How does a small helical protein grip a surface where greasy side chains lie among charged ones? That is the problem at this helical site on GTP cyclohydrolase from Helicobacter, where leucine, tyrosine and proline are flanked by glutamates and lysines.

Target sequence: MKLFVCIVNYIKPLDKVEEVLPLHRAYLQECYNKGFLLASGPKNPRDGGLIIGKFKDKQEAILFSKNDPFCQKDIAEYDIIEFDAVLHSSHLNAFLS

Starting binder, 63 residues: SYKDLYEEIKELVKSTENPKAKSRALEVLKEAERFIENGESDEEIEQNFKIVLIIIKLILKNN

Predicted starting complex, target first:
């Protein structure tokens, strides 16, 4: 499994984002339940959000992003960045194992 | 139309026996029903129900 930062860039006004947000959160909750996601939330300023997770490769991260209601409804576009956790808190040992 | 998808979603939720899975699926179904109430076009409602169906299937597989 590899680590990814997903930058979620809103391309619609916040009122349109708010309409889809419950489905987006329901989708992410199921991805958390599967154990793929570490943390996520809105950015400051709130022009998007950030999602940190693990996937087999970038192709699986892209598939995850395409299944997000935000992508399916054209609310947001993802920038997907793979990185190596060369240094990390011991709190992440179980997530990374 | 969205009406066939709506019946499929309701049947999946109704047939779910796991209480935690059923409760989460019911919350997602309520969000889908809000799209009907909001006066969205039939095409937008159908798209939203396809999304809801994907999410409910994930809920059921996780439980």
């Amino acid at each position: 499994m590899k680590l990814f930062v997903c930058i979620v860039n809103y391309i619609k006004p916040l009122d349109k984002v708010e309409e889809v947000l419950p489905l987006h959160r329901a989708y992410l909750q199921e991805c958390y339940n599967k154990g793929f996601l570490l943390a996520s939330g809105p950015k400051n300023p709130r022009d998007g959000g950030l999602i940190i997770g693990k996937f087999k490769d970038k192709q699986e991260a892209i598939l995850f992003s395409k299944n997000d209601p935000f992508c399916q409804k054209d609310i947001a576009e993802y920038d997907i960045i793979e990185f190596d956790a060369v240094l990390h808190s011991s709190h992440l040992n179980a997530f990374l194992s | 139309s969205y009406k066939d998808l709506y019946e499929e979603i309701k049947e999946l939720v109704k047939s779910t026996e796991n209480p935690k899975a059923k409760s989460r699926a019911l919350e997602v179904l309520k969000e889908a029903e809000r799209f009907i109430e909001n006066g969205e076009s039939d095409e937008e409602i159908e798209q939203n129900f396809k999304i809801v169906l994907i999410i409910i299937k994930l809920i059921l597989k996780n439980n």

Every structure and effect here is computed, with outcomes judged from a predicted interface rather than measured. Each round alters the template, the best binder so far; residues belong to the binder unless marked as the target's.

Round 1 changes Asn18 to Ser, in a loop without steady target contact, and Phe35 to Leu, where the helix 2 ring rests on target Leu23. Predicted gain, loss or wash?

Result: Loss. No reliable binding pose emerges. Leucine may cover less surface than the ring, though either change could be responsible.

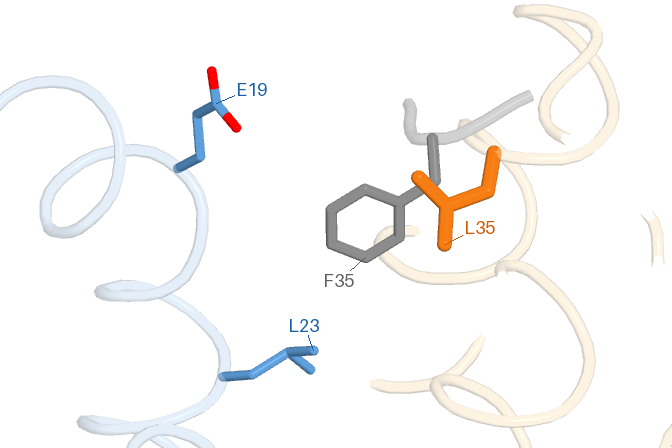
Phe35 to Leu near target Glu19 and Leu23, with the old side chain gray, the new one orange and target residues blue. Only one of the repeated predictions is pictured each time, with dashes for its possible hydrogen bonds; only those that persist from model to model count as bonds in the text.

Round 2 changes Val52 to Met and Ile55 to Val in helix 3. Both original residues touch target Leu23, and Ile55 also meets target Ala26 and Tyr27. Which way does predicted affinity move?

Result: Downward, with no dependable pose. Lengthening one side chain and shortening its neighbour may spoil the nonpolar fit.

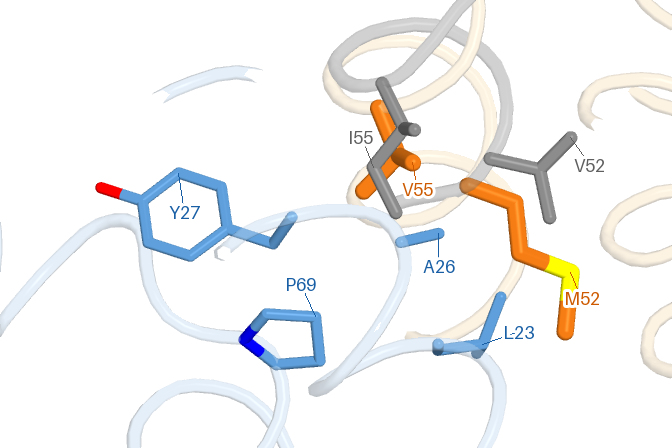
Val52 to Met and Ile55 to Val near target Leu23, Ala26 and Tyr27.

Round 3 changes Asn48 to Ser and Leu58 to Met in helix 3. Asn48 lies against target Lys73 and hydrogen-bonds to it; Leu58 contacts target Tyr27 and Glu30. What happens to modelled recognition?

Result: It improves greatly, and both changes enter the template. Ser48 keeps the hydrogen bond and Met58 the same partners, while Phe35 gains target Lys73 and Ile55 leaves target Leu23. A compact serine and flexible methionine may let the helices settle better.

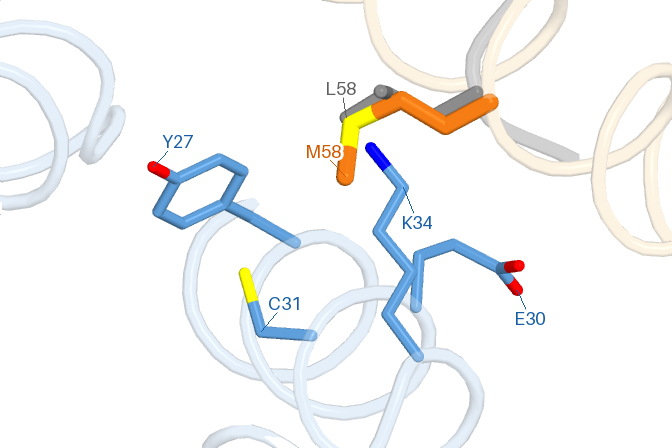
Leu58 to Met beside target Tyr27, Glu30, Cys31 and Lys34.

Suppose round 4 changes Glu40 to Gly and Glu44 to Val. Loop residue Glu40 sits near the like-charged target Glu19, and Glu44 in helix 3 grazes target Lys73. Where would predicted binding go?

Result: Sharply downward, leaving the pose uncertain. Any relief from repulsion may be outweighed by a looser loop or by losing an acid near the lysine.

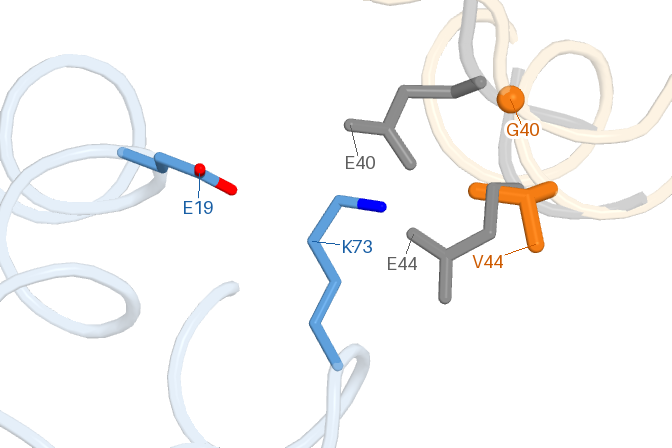
Glu40 to Gly and Glu44 to Val near target Glu19 and Lys73.

Round 5 changes Glu44 to Ala, beside target Lys73, and Ile59 to Tyr, where helix 3 presses against target Glu30. What is the computed verdict?

Result: Strongly detrimental. The binder finds no convincing placement, perhaps because the acid is gone again or the ring is too bulky.

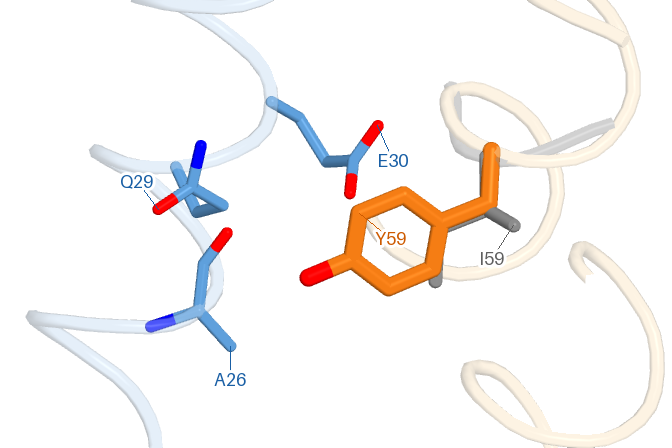
Ile59 to Tyr, overlaid on the template's pose, near target Ala26, Gln29 and Glu30.

Round 6 changes Gln47 to Trp and Ile55 to Trp. Gln47, in helix 3, hydrogen-bonds to the backbone of target Gln72; Ile55 contacts target Ala26 and Tyr27. Is this tolerated without loss of predicted affinity?

Result: No, much is lost, and no trustworthy pose remains. Two large rings probably crowd the interface.

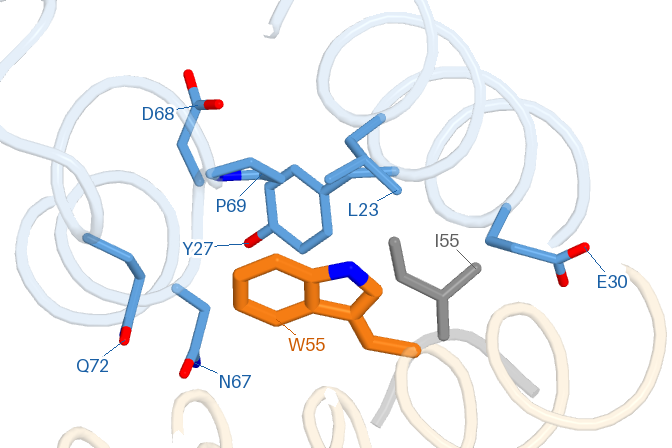
Ile55 to Trp among target Leu23, Tyr27, Glu30 and Pro69.

Round 7 changes Met58 to Lys and Asn62 to Tyr. Met58 lies on target Tyr27 and Glu30. Asn62, ending helix 3, touches target Lys34 and hydrogen-bonds to both the side chain and backbone of target Glu30. Modelled gain, loss or wash?

Result: A large loss, with no settled pose. Lysine may bring charge into a nonpolar contact, and tyrosine is unlikely to reproduce the amide's bonds.

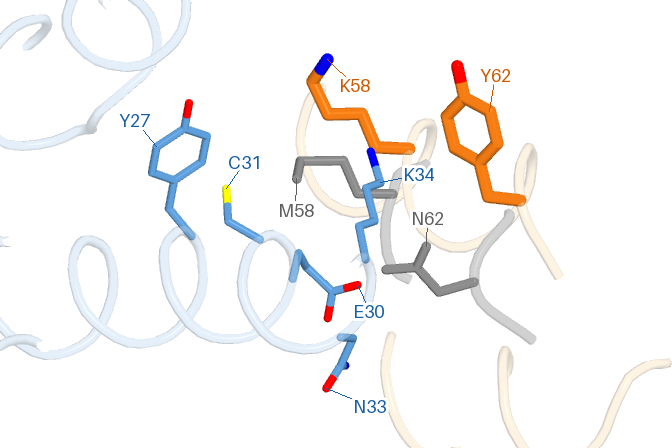
Met58 to Lys and Asn62 to Tyr near target Tyr27, Glu30 and Lys34.

Round 8 changes Arg24 to Gly and Met58 to Tyr. Arg24, in helix 2, forms a salt bridge with target Glu30, which Met58 touches along with target Tyr27. Which way does computed affinity move?

Result: Far downward, without a credible pose. Glycine removes the charge pair and may weaken the helix, while tyrosine may fit poorly.

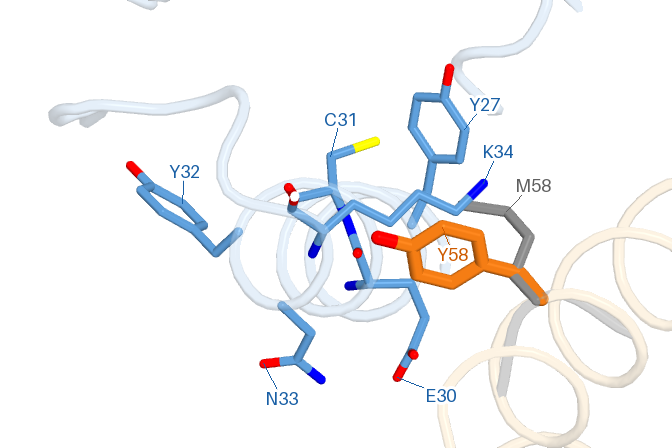
Met58 to Tyr, overlaid on the template's pose, near target Tyr27, Glu30 and Lys34.

Round 9 changes Glu40 to Gln, near target Glu19, and Gln47 to Arg, at the hydrogen bond to target Gln72's backbone. How does predicted recognition respond?

Result: It suffers badly, and the placement is unresolved. Arginine beside target Lys73 could introduce a new repulsion.

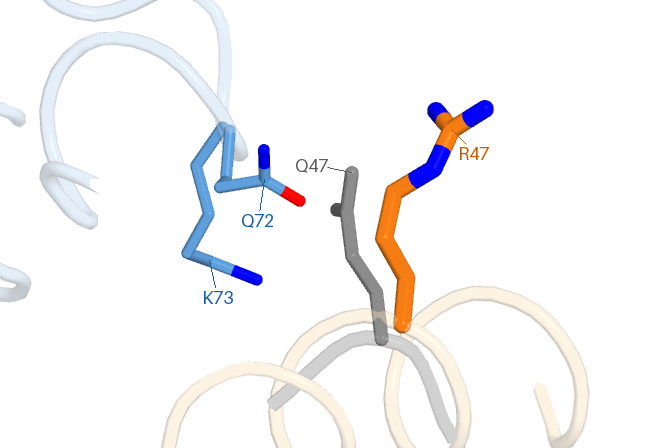
Gln47 to Arg, overlaid on the template's pose, beside target Gln72 and Lys73.

Suppose round 10 changes Arg24 to Gln, at the salt bridge with target Glu30, and Ile55 to Asp, over target Ala26 and Tyr27. Where would modelled binding go?

Result: Steeply downward, with no reliable pose. Glutamine cannot form a salt bridge, and burying aspartate against nonpolar groups is probably costly.

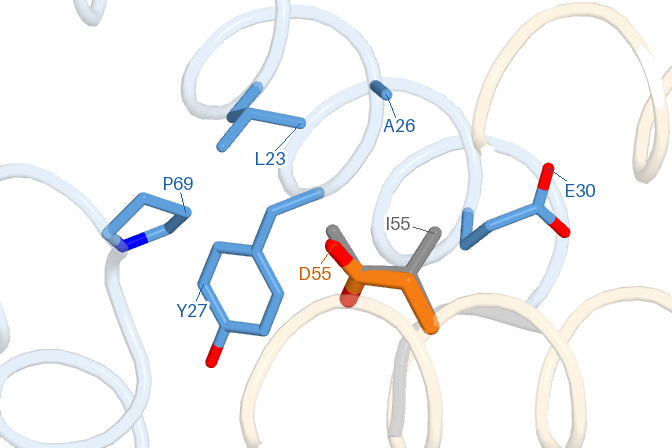
Ile55 to Asp, overlaid on the template's pose, near target Ala26, Tyr27 and Glu30.

Round 11 changes Gln47 to Asn and Ser48 to Tyr. The original residues hydrogen-bond to target Gln72's backbone and target Lys73, respectively. What is the predicted verdict?

Result: Very detrimental, with the pose in doubt. Tyrosine may be too large for the space serine occupies.

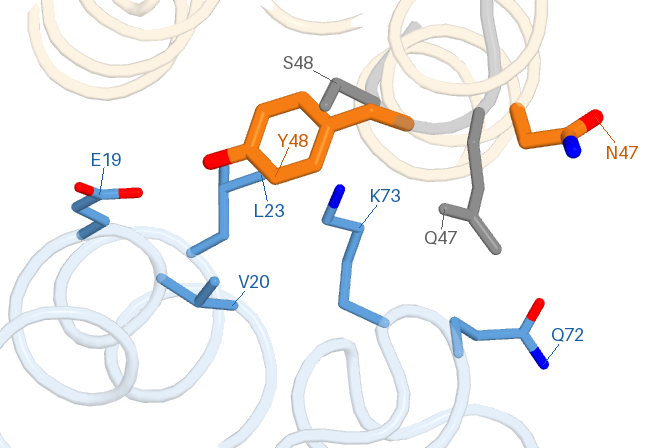
Gln47 to Asn and Ser48 to Tyr near target Leu23, Gln72 and Lys73.

Round 12 changes Glu44 to Asp, where it brushes target Lys73, and Ile59 to Asn, against target Glu30. Is this tolerated without loss of computed affinity?

Result: No, it drops heavily. Yet Asp44 makes a backbone hydrogen bond with target Lys73, Asn59 still touches target Glu30, and Met58 gains target Lys34. These contacts do not explain the drop.

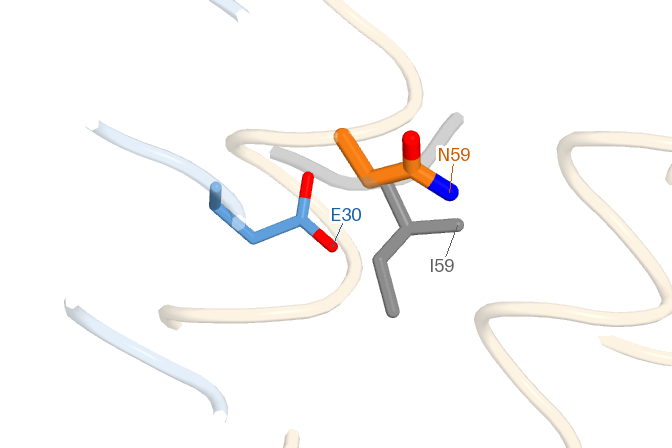
Ile59 to Asn against target Glu30.

Round 13 changes Ala25 to Met and Glu31 to His in helix 2. Ala25 has no steady target contact, and Glu31 rests on target Pro22. Predicted gain, loss or wash?

Result: Gain, and both join the template. Met25 makes no lasting contact, while His31 touches target Pro22 and Leu23. A ring plausibly suits this nonpolar patch better than an acid, though Met25 may contribute indirectly.

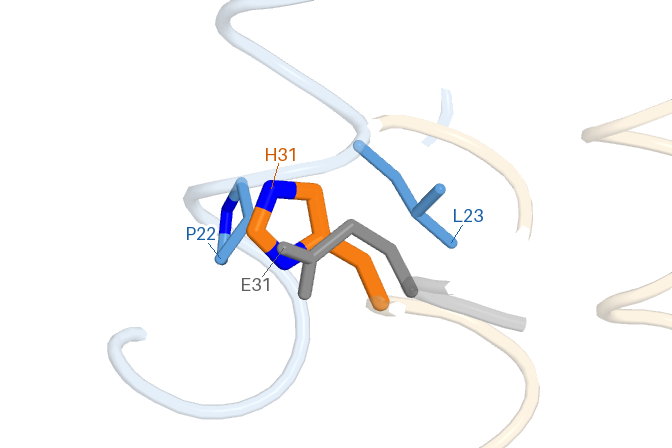
Glu31 to His beside target Pro22 and Leu23.

Round 14 changes Tyr6 to Glu, in helix 1 without steady target contact, and Val52 to Leu, where valine only skims target Leu23. Which way does modelled affinity move?

Result: Far downward. Neither new residue holds a target contact. Ala32 gains target Leu23, Phe35 gains target Val20 and Leu23, Ile55 loses target Ala26, and Glu40 parts from target Glu19. Altered packing within the binder may be shifting its seat.

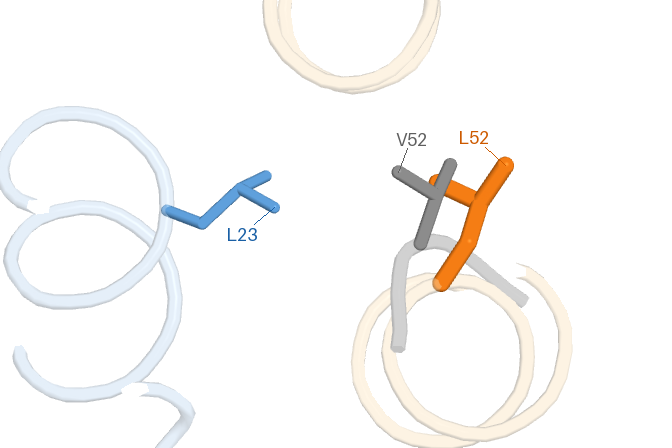
Val52 to Leu near target Leu23.

Round 15 changes Ser48 to Asp and Asn62 to Gly. Ser48 hydrogen-bonds to target Lys73; Asn62 bonds to target Glu30 and touches target Lys34. What becomes of predicted recognition?

Result: It suffers. Asp48 forms a salt bridge with target Lys73, but Phe35 loses that lysine and Gly62 holds no contact. The new charge pair apparently cannot repay these losses.

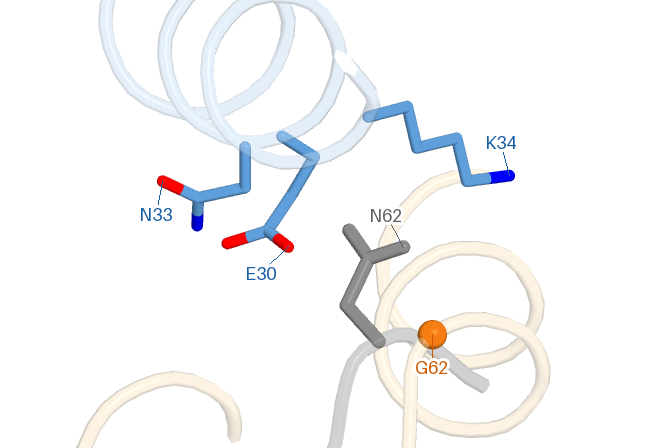
Asn62 to Gly near target Glu30, Asn33 and Lys34.

Suppose round 16 changes Asn38 to Lys and Gln47 to Leu. Asn38, in helix 2, has no steady target contact, and Gln47 bonds to target Gln72's backbone. Where would computed binding go?

Result: Upward, and both are kept. Lys38 forms a salt bridge with target Glu19, perhaps offsetting nearby Glu40. Leu47 trades the hydrogen bond for contact with target Lys73, probably along its carbon chain. Either change could drive the gain.

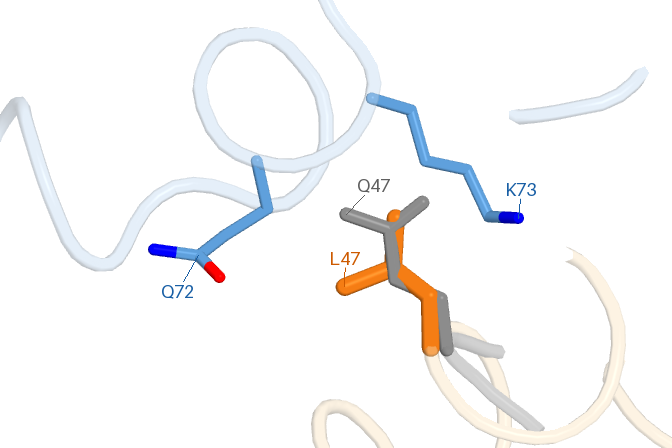
Gln47 to Leu beside target Gln72 and Lys73.

The best design combines rounds 3, 13 and 16, and its confidently predicted interface far surpasses the start: SYKDLYEEIKELVKSTENPKAKSRMLEVLKHAERFIEKGESDEEIELSFKIVLIIIKMILKNN

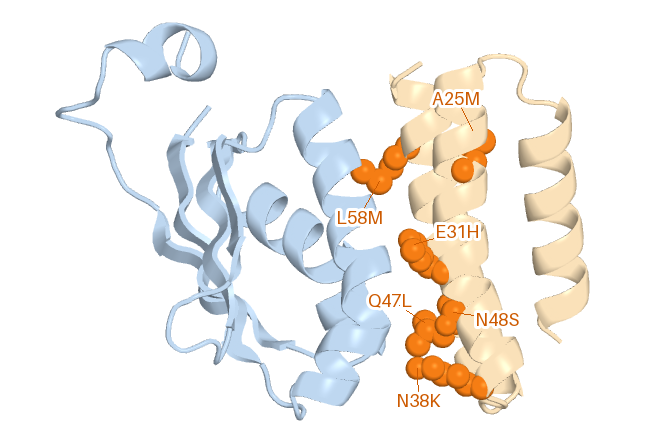
The final complex, with the target pale blue, the binder pale orange and side chains that differ from the start as orange spheres.

What does this target want? The predictions favor medium-sized nonpolar side chains along helix 3: Ile51 on target Pro69, Gln72 and Lys73, Ile55 on target Ala26 and Tyr27, and Met58 and Ile59 against target Glu30. Around target Lys73 they favor packing from Phe35 and Leu47, a small hydrogen-bonding Ser48, and an acid, Glu44, which ends up in a salt bridge. His31 covers target Pro22 and Leu23. At the edges, Arg24 and Asn62 hold target Glu30, and Lys38 pairs with target Glu19.

Because changes come in pairs, individual blame is uncertain. Still, the predictions argue against large rings in helix 3, charges at 55 or 58, longer side chains at 52, and replacing Arg24, Glu40, Glu44 or Asn62.